Client: What are the two proteins, and how does the starting binder sit?

The target is primosomal replication protein N from Gammaproteobacteria: MNRLHLTGTLGKVPKLETSPSGIEHLQLVIEHRSMQPEAGMNRQSYVRIQVVLSGEGLQHWLEKLTVGCEVLAEGFLHRHEDSNGSPRLVLHAQHLELI

The starting minibinder has 70 residues: SLYRMRAEFDNREDFEEYAGLLNELFAESAREAAEEGEDVEVATQVVPMYDRDGNKYTYEFDFAPKPKDD

Computed backbone of the complex, before any changes:
Amino acid sequence: MNRLHLTGTLGKVPKLETSPSGIEHLQLVIEHRSMQPEAGMNRQSYVRIQVVLSGEGLQHWLEKLTVGCEVLAEGFLHRHEDSNGSPRLVLHAQHLELI
Amino acid sequence: SLYRMRAEFDNREDFEEYAGLLNELFAESAREAAEEGEDVEVATQVVPMYDRDGNKYTYEFDFAPKPKDD
Repeated sequence: MNRLHLTGTLGKVPKLETSPSGIEHLQLVIEHRSMQPEAGMNRQSYVRIQVVLSGEGLQHWLEKLTVGCEVLAEGFLHRHEDSNGSPRLVLHAQHLELI
Repeated sequence: SLYRMRAEFDNREDFEEYAGLLNELFAESAREAAEEGEDVEVATQVVPMYDRDGNKYTYEFDFAPKPKDD
């Protein structure tokens, strides 16, 4: 079992989808850029990750989340295959916070 | 201020699996950036990770290329 804490900037307009079971899925893209020390030198890094928050009553996030806002997401990383058999990585958020 | 990324795991085996998933995420980010026409340099990233007891581990990952000009 894994747990990931990620802070970053919302990179795309969030999408809210509802499954046939009635569960809501809020889909985000979080970007993170930072300077990393390596062998005594700073290097720029860049991470972009898909994030899904699942539950009920999630529509309020659509009004709060704008492109460029800073968020903290906490959850676990999940790997699955898309329809082409290609691996996909998604952060399944258990907690989402504007910061 | 804000930390960039922190990962927690139950044990060494979980850490090794998680490190593999994170490396795939960085590689995917690099491919997506390149497909969008971003001039991003692929570089090894040192990522600090912690277990439940607070022991710190470091792992080297390939990560997304450097973005193109603003």

Consultant: The prediction finds no reliable placement for it on the target. Every structure and outcome here is computed, so each verdict reflects a model's assessment of the interface and not an experiment. Each candidate is built from and compared with the best design so far, the template.

Client: What does A64N do?

Consultant: It is predicted to be harmless, with no gain. This loop position becomes polar, but the binder still has no settled placement. The template stays.

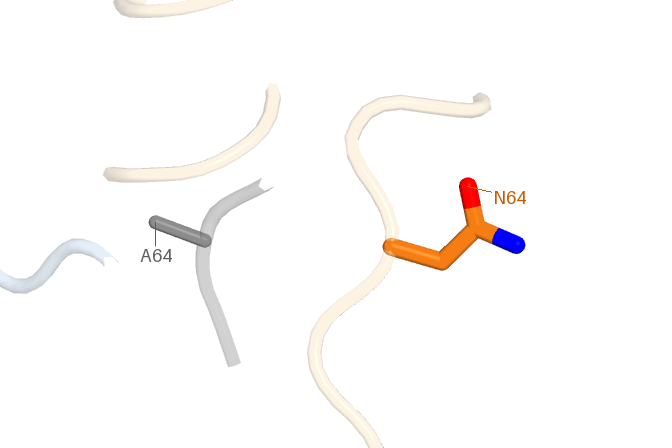
A64N is shown with no target residue close enough to draw; close-ups color old side chains gray, new ones orange and target residues blue. Throughout, dashed lines are the polar contacts of just the one model drawn; the text counts only contacts that most of the models share.

Client: And M5I with A43F?

Consultant: They come out level in the prediction. With these changes in the first and second strands, the placement remains too uncertain to assign contacts, and neither is kept.

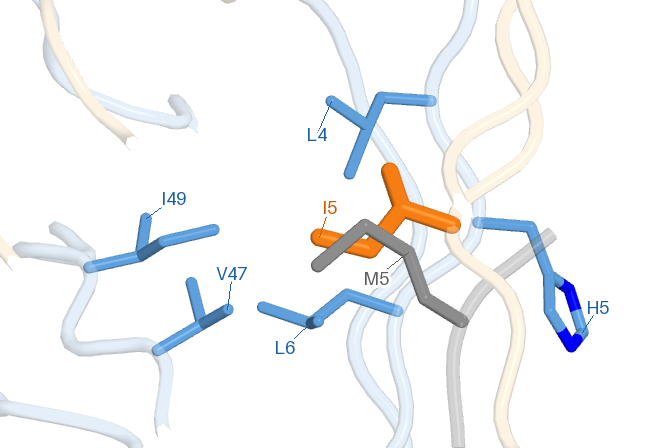
M5I is shown with target L4, H5, L6, V47 and I49.

Client: What about R4P, Y18I and T44S?

Consultant: This candidate is predicted to improve binding, and a defined interface appears. The binder's P4, in a loop, rests against target H32 and forms a backbone hydrogen bond with target T7. Its I18, in the helix, touches target N2, while its S44, in the second strand, hydrogen bonds to target R43. Proline may steady the backbone for pairing, but the credit cannot be divided. All three enter the template.

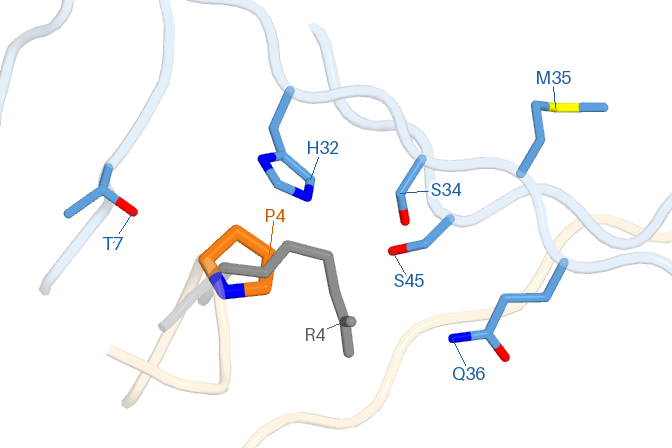
R4P is shown with target T7, H32 and neighboring residues.

Client: What happens with A43F alone, on that template?

Consultant: It is predicted to be helpful and is kept. Alanine only grazes target Q44, whereas phenylalanine reaches target Y46, giving it an aromatic partner. The binder's E41 also gains contacts with target M41 and N42. The same change brought nothing alongside M5I, perhaps because the ring needs an established interface.

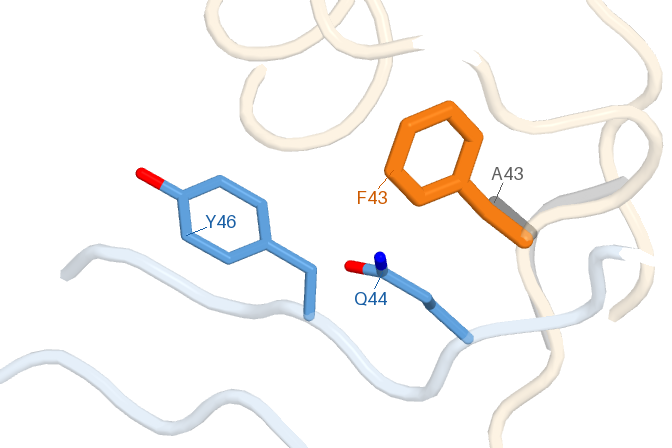
A43F is shown with target Q44 and Y46.

Client: How do L2N, V42E and Q45N fare?

Consultant: They come out ahead in the prediction and join the template. In the second strand, the binder's E42 keeps valine's backbone bonds to target N42 and Q44 and adds a salt bridge to target R43, as does the binder's E60. Its N45 preserves glutamine's hydrogen bonds to target S45 and the Y46 backbone. Binder position 2 has no lasting contact either way. Charge pairing is a plausible explanation, though no change is isolated.

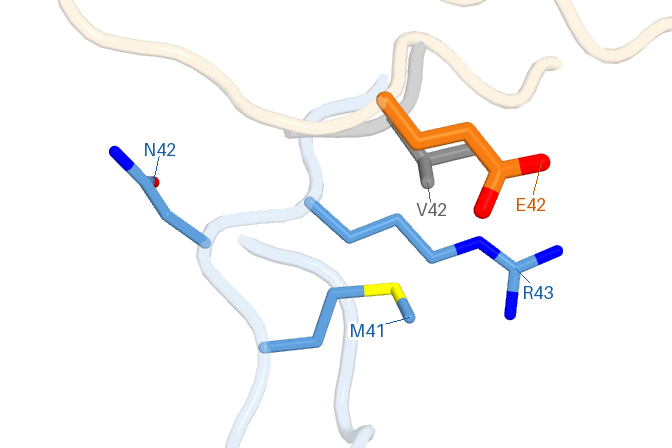
V42E is shown with target M41, N42 and R43.

Client: And F9Y with E17K?

Consultant: The pair is predicted to be harmless, but the template stays. Either ring at binder position 9 only brushes the start of the target chain. In the helix, lysine loses glutamate's hydrogen bond to target N2, suggesting that bond is dispensable.

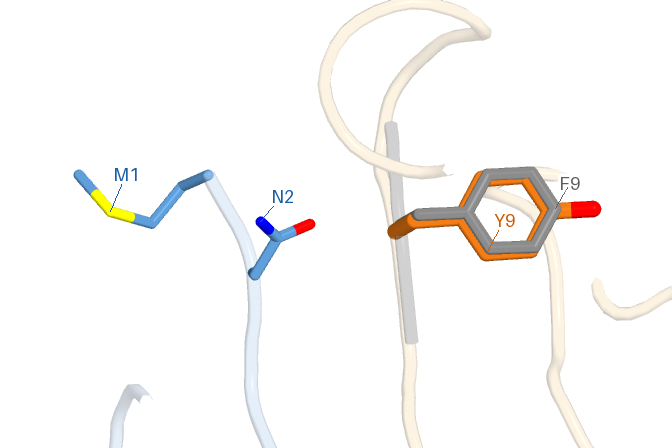
F9Y is shown with target M1 and N2.

Client: What about E32A, E42V and E60L?

Consultant: They are predicted to impair binding severely, and the binder loses its defined placement. These changes remove the salt bridges from binder E32 to target R48 and from binder E42 and E60 to target R43. Losing so much charge pairing at once probably explains it.

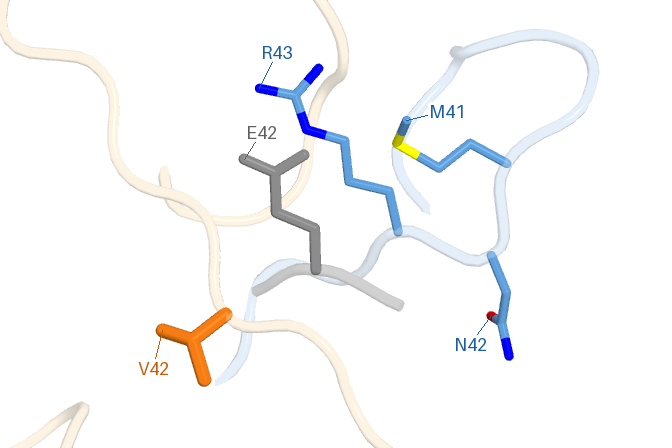
E42V is shown with target M41, N42 and R43.

Client: What does F43M do?

Consultant: It comes out far behind in the prediction. The ring's contact with target Y46 disappears, and methionine only skims target R43. The binder shifts, and its helix loses contacts with target L4 and L77 and a salt bridge to target R79. A flexible hydrophobic chain apparently cannot replace the flat ring.

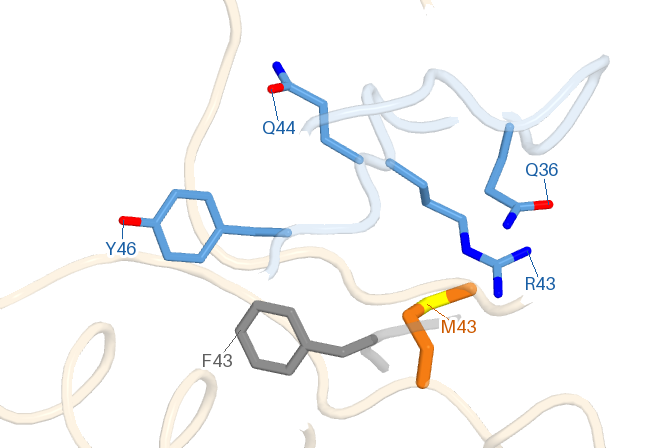
F43M is shown with target Q36, R43, Q44 and Y46.

Client: And E32K, E38Y and E42A?

Consultant: This set is predicted to be very harmful, leaving no dependable placement. The binder's three glutamates pair with target R48, R33 and R43, respectively, in the template. All those bridges are removed, and lysine may also repel target R48.

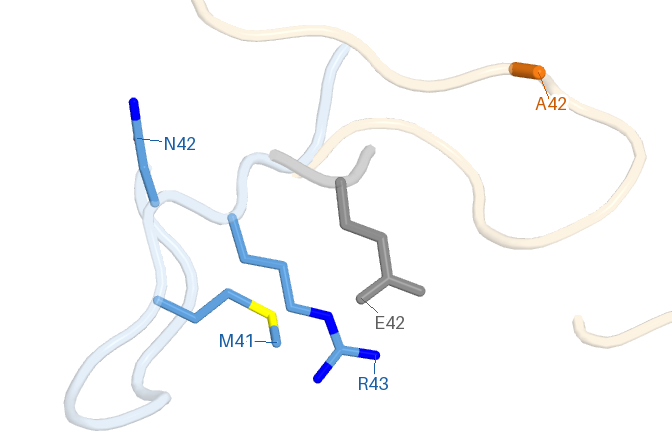
E42A is shown with target M41, N42 and R43.

Client: How about I18A, A33Y and E41Y?

Consultant: The candidate falls far behind in the prediction, with no settled interface. Alanine shortens the binder's reach toward target N2 and L4. Tyrosines replace a small helix residue against target Y46 and a loop glutamate against target M41 and N42. Lost packing or crowding could be responsible.

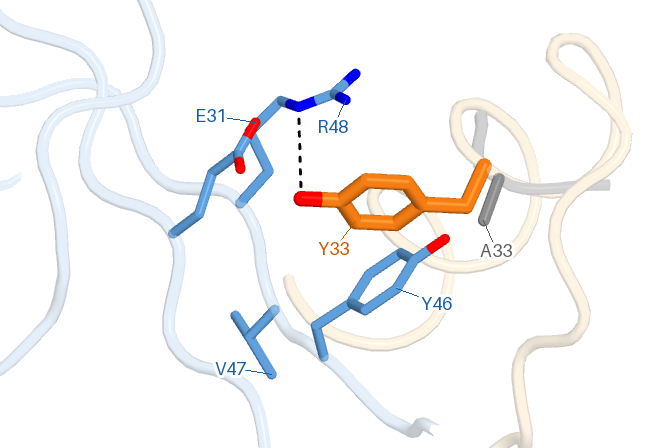
A33Y is shown with target E31, Y46, V47 and R48.

Client: What about E28Q, E41S and N45L?

Consultant: Together they are predicted to be harmless, and the template is unchanged. The binder's Q28, unlike the glutamate, meets target R88 and hydrogen bonds to the target L89 backbone. Its S41 gives up the contacts with target M41 and N42, while its L45 trades hydrogen bonds for hydrophobic contact with target V47. Gains and losses may cancel.

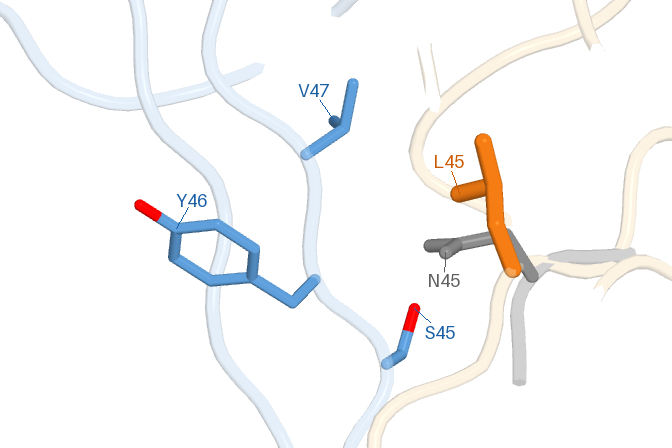
N45L is shown with target S45, Y46 and V47.

Client: And D14R, E17D and E32P?

Consultant: These are predicted to impair binding greatly, and the placement becomes uncertain. All sit in the helix, where the original residues bond to target M1, N2 and R48, respectively. Besides removing a salt bridge, proline may disrupt the helix, although the other changes could contribute.

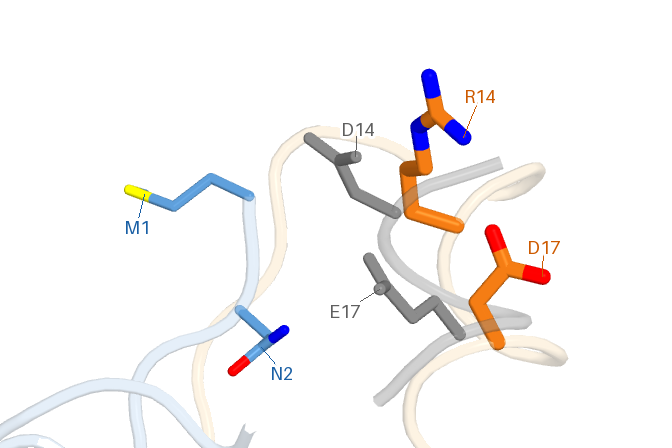
D14R and E17D are shown with target M1 and N2.

Client: What happens with F9Y, S29Q and E60M?

Consultant: The prediction puts them far behind, without a reliable placement. The binder's S29 nestles against target Y46 and V47 and bonds to the target R48 backbone, where glutamine may be too long. Methionine removes a salt bridge to target R43. F9Y was tolerated earlier, making the other two likelier causes.

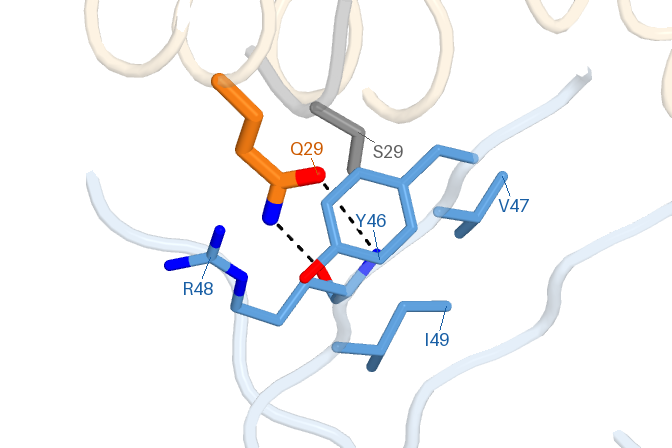
S29Q is shown with target Y46, V47, R48 and I49.

Client: And D62M?

Consultant: It is predicted to be strongly harmful. Aspartate in the third strand forms a salt bridge with target R43, while methionine finds no lasting partner. The binder's E42 also loses its packing against that arginine, and its S44 loses a hydrogen bond to it. The aspartate may hold the arginine in place for its neighbors.

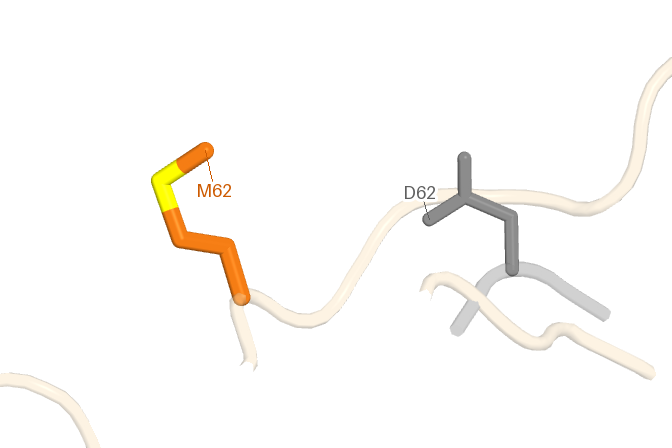
D62M is shown with no target residue close enough to draw.

Client: What about L25Y with E41D?

Consultant: The pair is predicted to improve binding and enters the template. In the helix, tyrosine keeps leucine's contacts with target I49 and L89, gives up target V47, and adds a hydrogen bond to the target R48 backbone. The binder's M5, L21 and L22 gain hydrophobic contacts, while its L22 and S29 lose others. Aspartate retains glutamate's loop contacts, so tyrosine's mix of packing and hydrogen bonding seems the likelier source, though it is never tested alone.

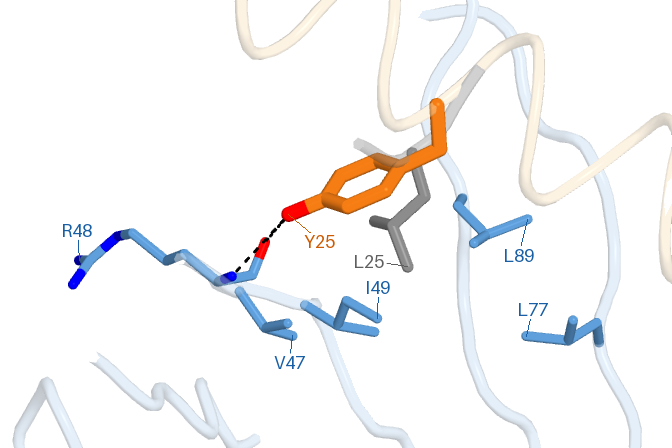
L25Y is shown with target V47, R48, I49, L77 and L89.

Client: How do R6K and L22M fare?

Consultant: They are predicted to be very harmful, and no clear placement survives. The binder's R6, in the first strand, lies against target H5 and bonds to it through both backbone and side chain. Its L22 meets target L77. The replacements keep charge and hydrophobicity, so shape may matter at one or both positions.

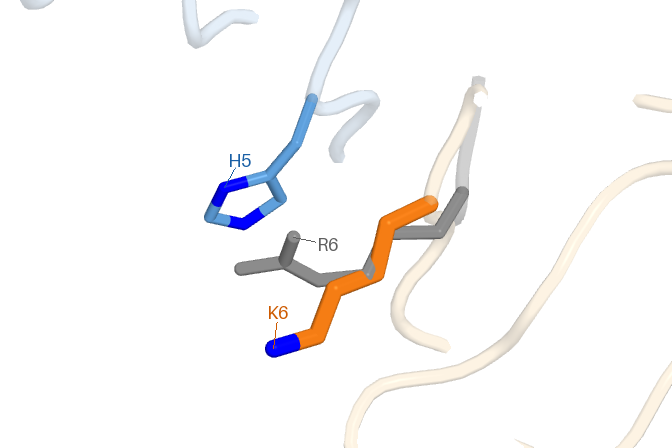
R6K is shown with target H5.

Client: And L21F, E32P and F43L?

Consultant: They come out far behind in the prediction, with the interface unresolved. Phenylalanine may crowd the space that leucine fills among target L77, R79 and L89, and F43L removes the ring beside target Q44 and Y46. The binder's E32 has no persistent contact in this template, but proline could still distort the helix.

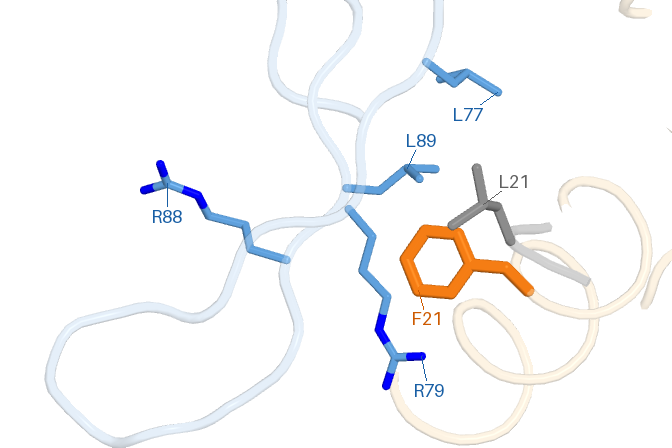
L21F is shown with target L77, R79, R88 and L89.

Client: What about D41Y with N45S?

Consultant: This pair is predicted to impair binding sharply, leaving the placement undefined. Tyrosine replaces aspartate against target M41 and N42, and serine may be too short for asparagine's bonds to target S45 and Y46. Both positions tolerated other changes earlier, so lost contacts alone may not explain it. Tyrosine's bulk is a suspect, but is never isolated.

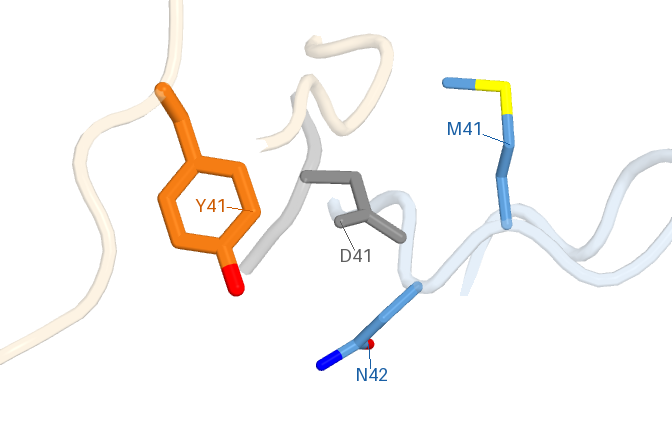
D41Y is shown with target M41 and N42.

Client: Which design is best overall?

Consultant: The template carrying L2N, R4P, Y18I, L25Y, E41D, V42E, A43F, T44S and Q45N comes out far ahead of the start, with a confidently predicted interface.

Its sequence is: SNYPMRAEFDNREDFEEIAGLLNEYFAESAREAAEEGEDVDEFSNVVPMYDRDGNKYTYEFDFAPKPKDD

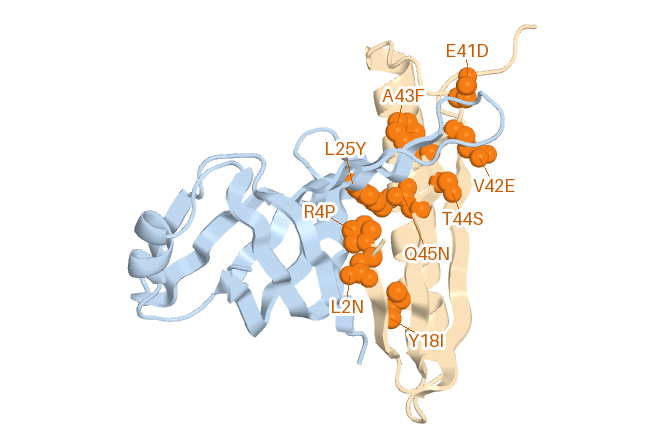
The final complex shows the target in pale blue, the binder in pale orange and the changed side chains as orange spheres.

Client: So what does this target want from a binder?

Consultant: The predictions favor backbone pairing along two stretches, with binder P4, R6 and E8 against target T7, H5 and R3, and binder residues 41 to 44 against target N42 and Q44. They favor acids at binder positions 42, 60 and 62 around target R43, and an aromatic ring at binder position 43 against target Y46. Single changes support the binder's D62 and F43 most directly.

In the helix, they favor leucines at binder positions 21 and 22 against target L77, and a tyrosine at 25 that meets target I49 and L89 while bonding to the target R48 backbone. Binder positions 9, 17 and 45 allow some variation. The predictions argue against removing the acids around target R43 or the ring at binder position 43. Less certainly, since these changes came in groups, they disfavor proline within the helix and bulkier side chains at binder positions 21, 29, 33 and 41.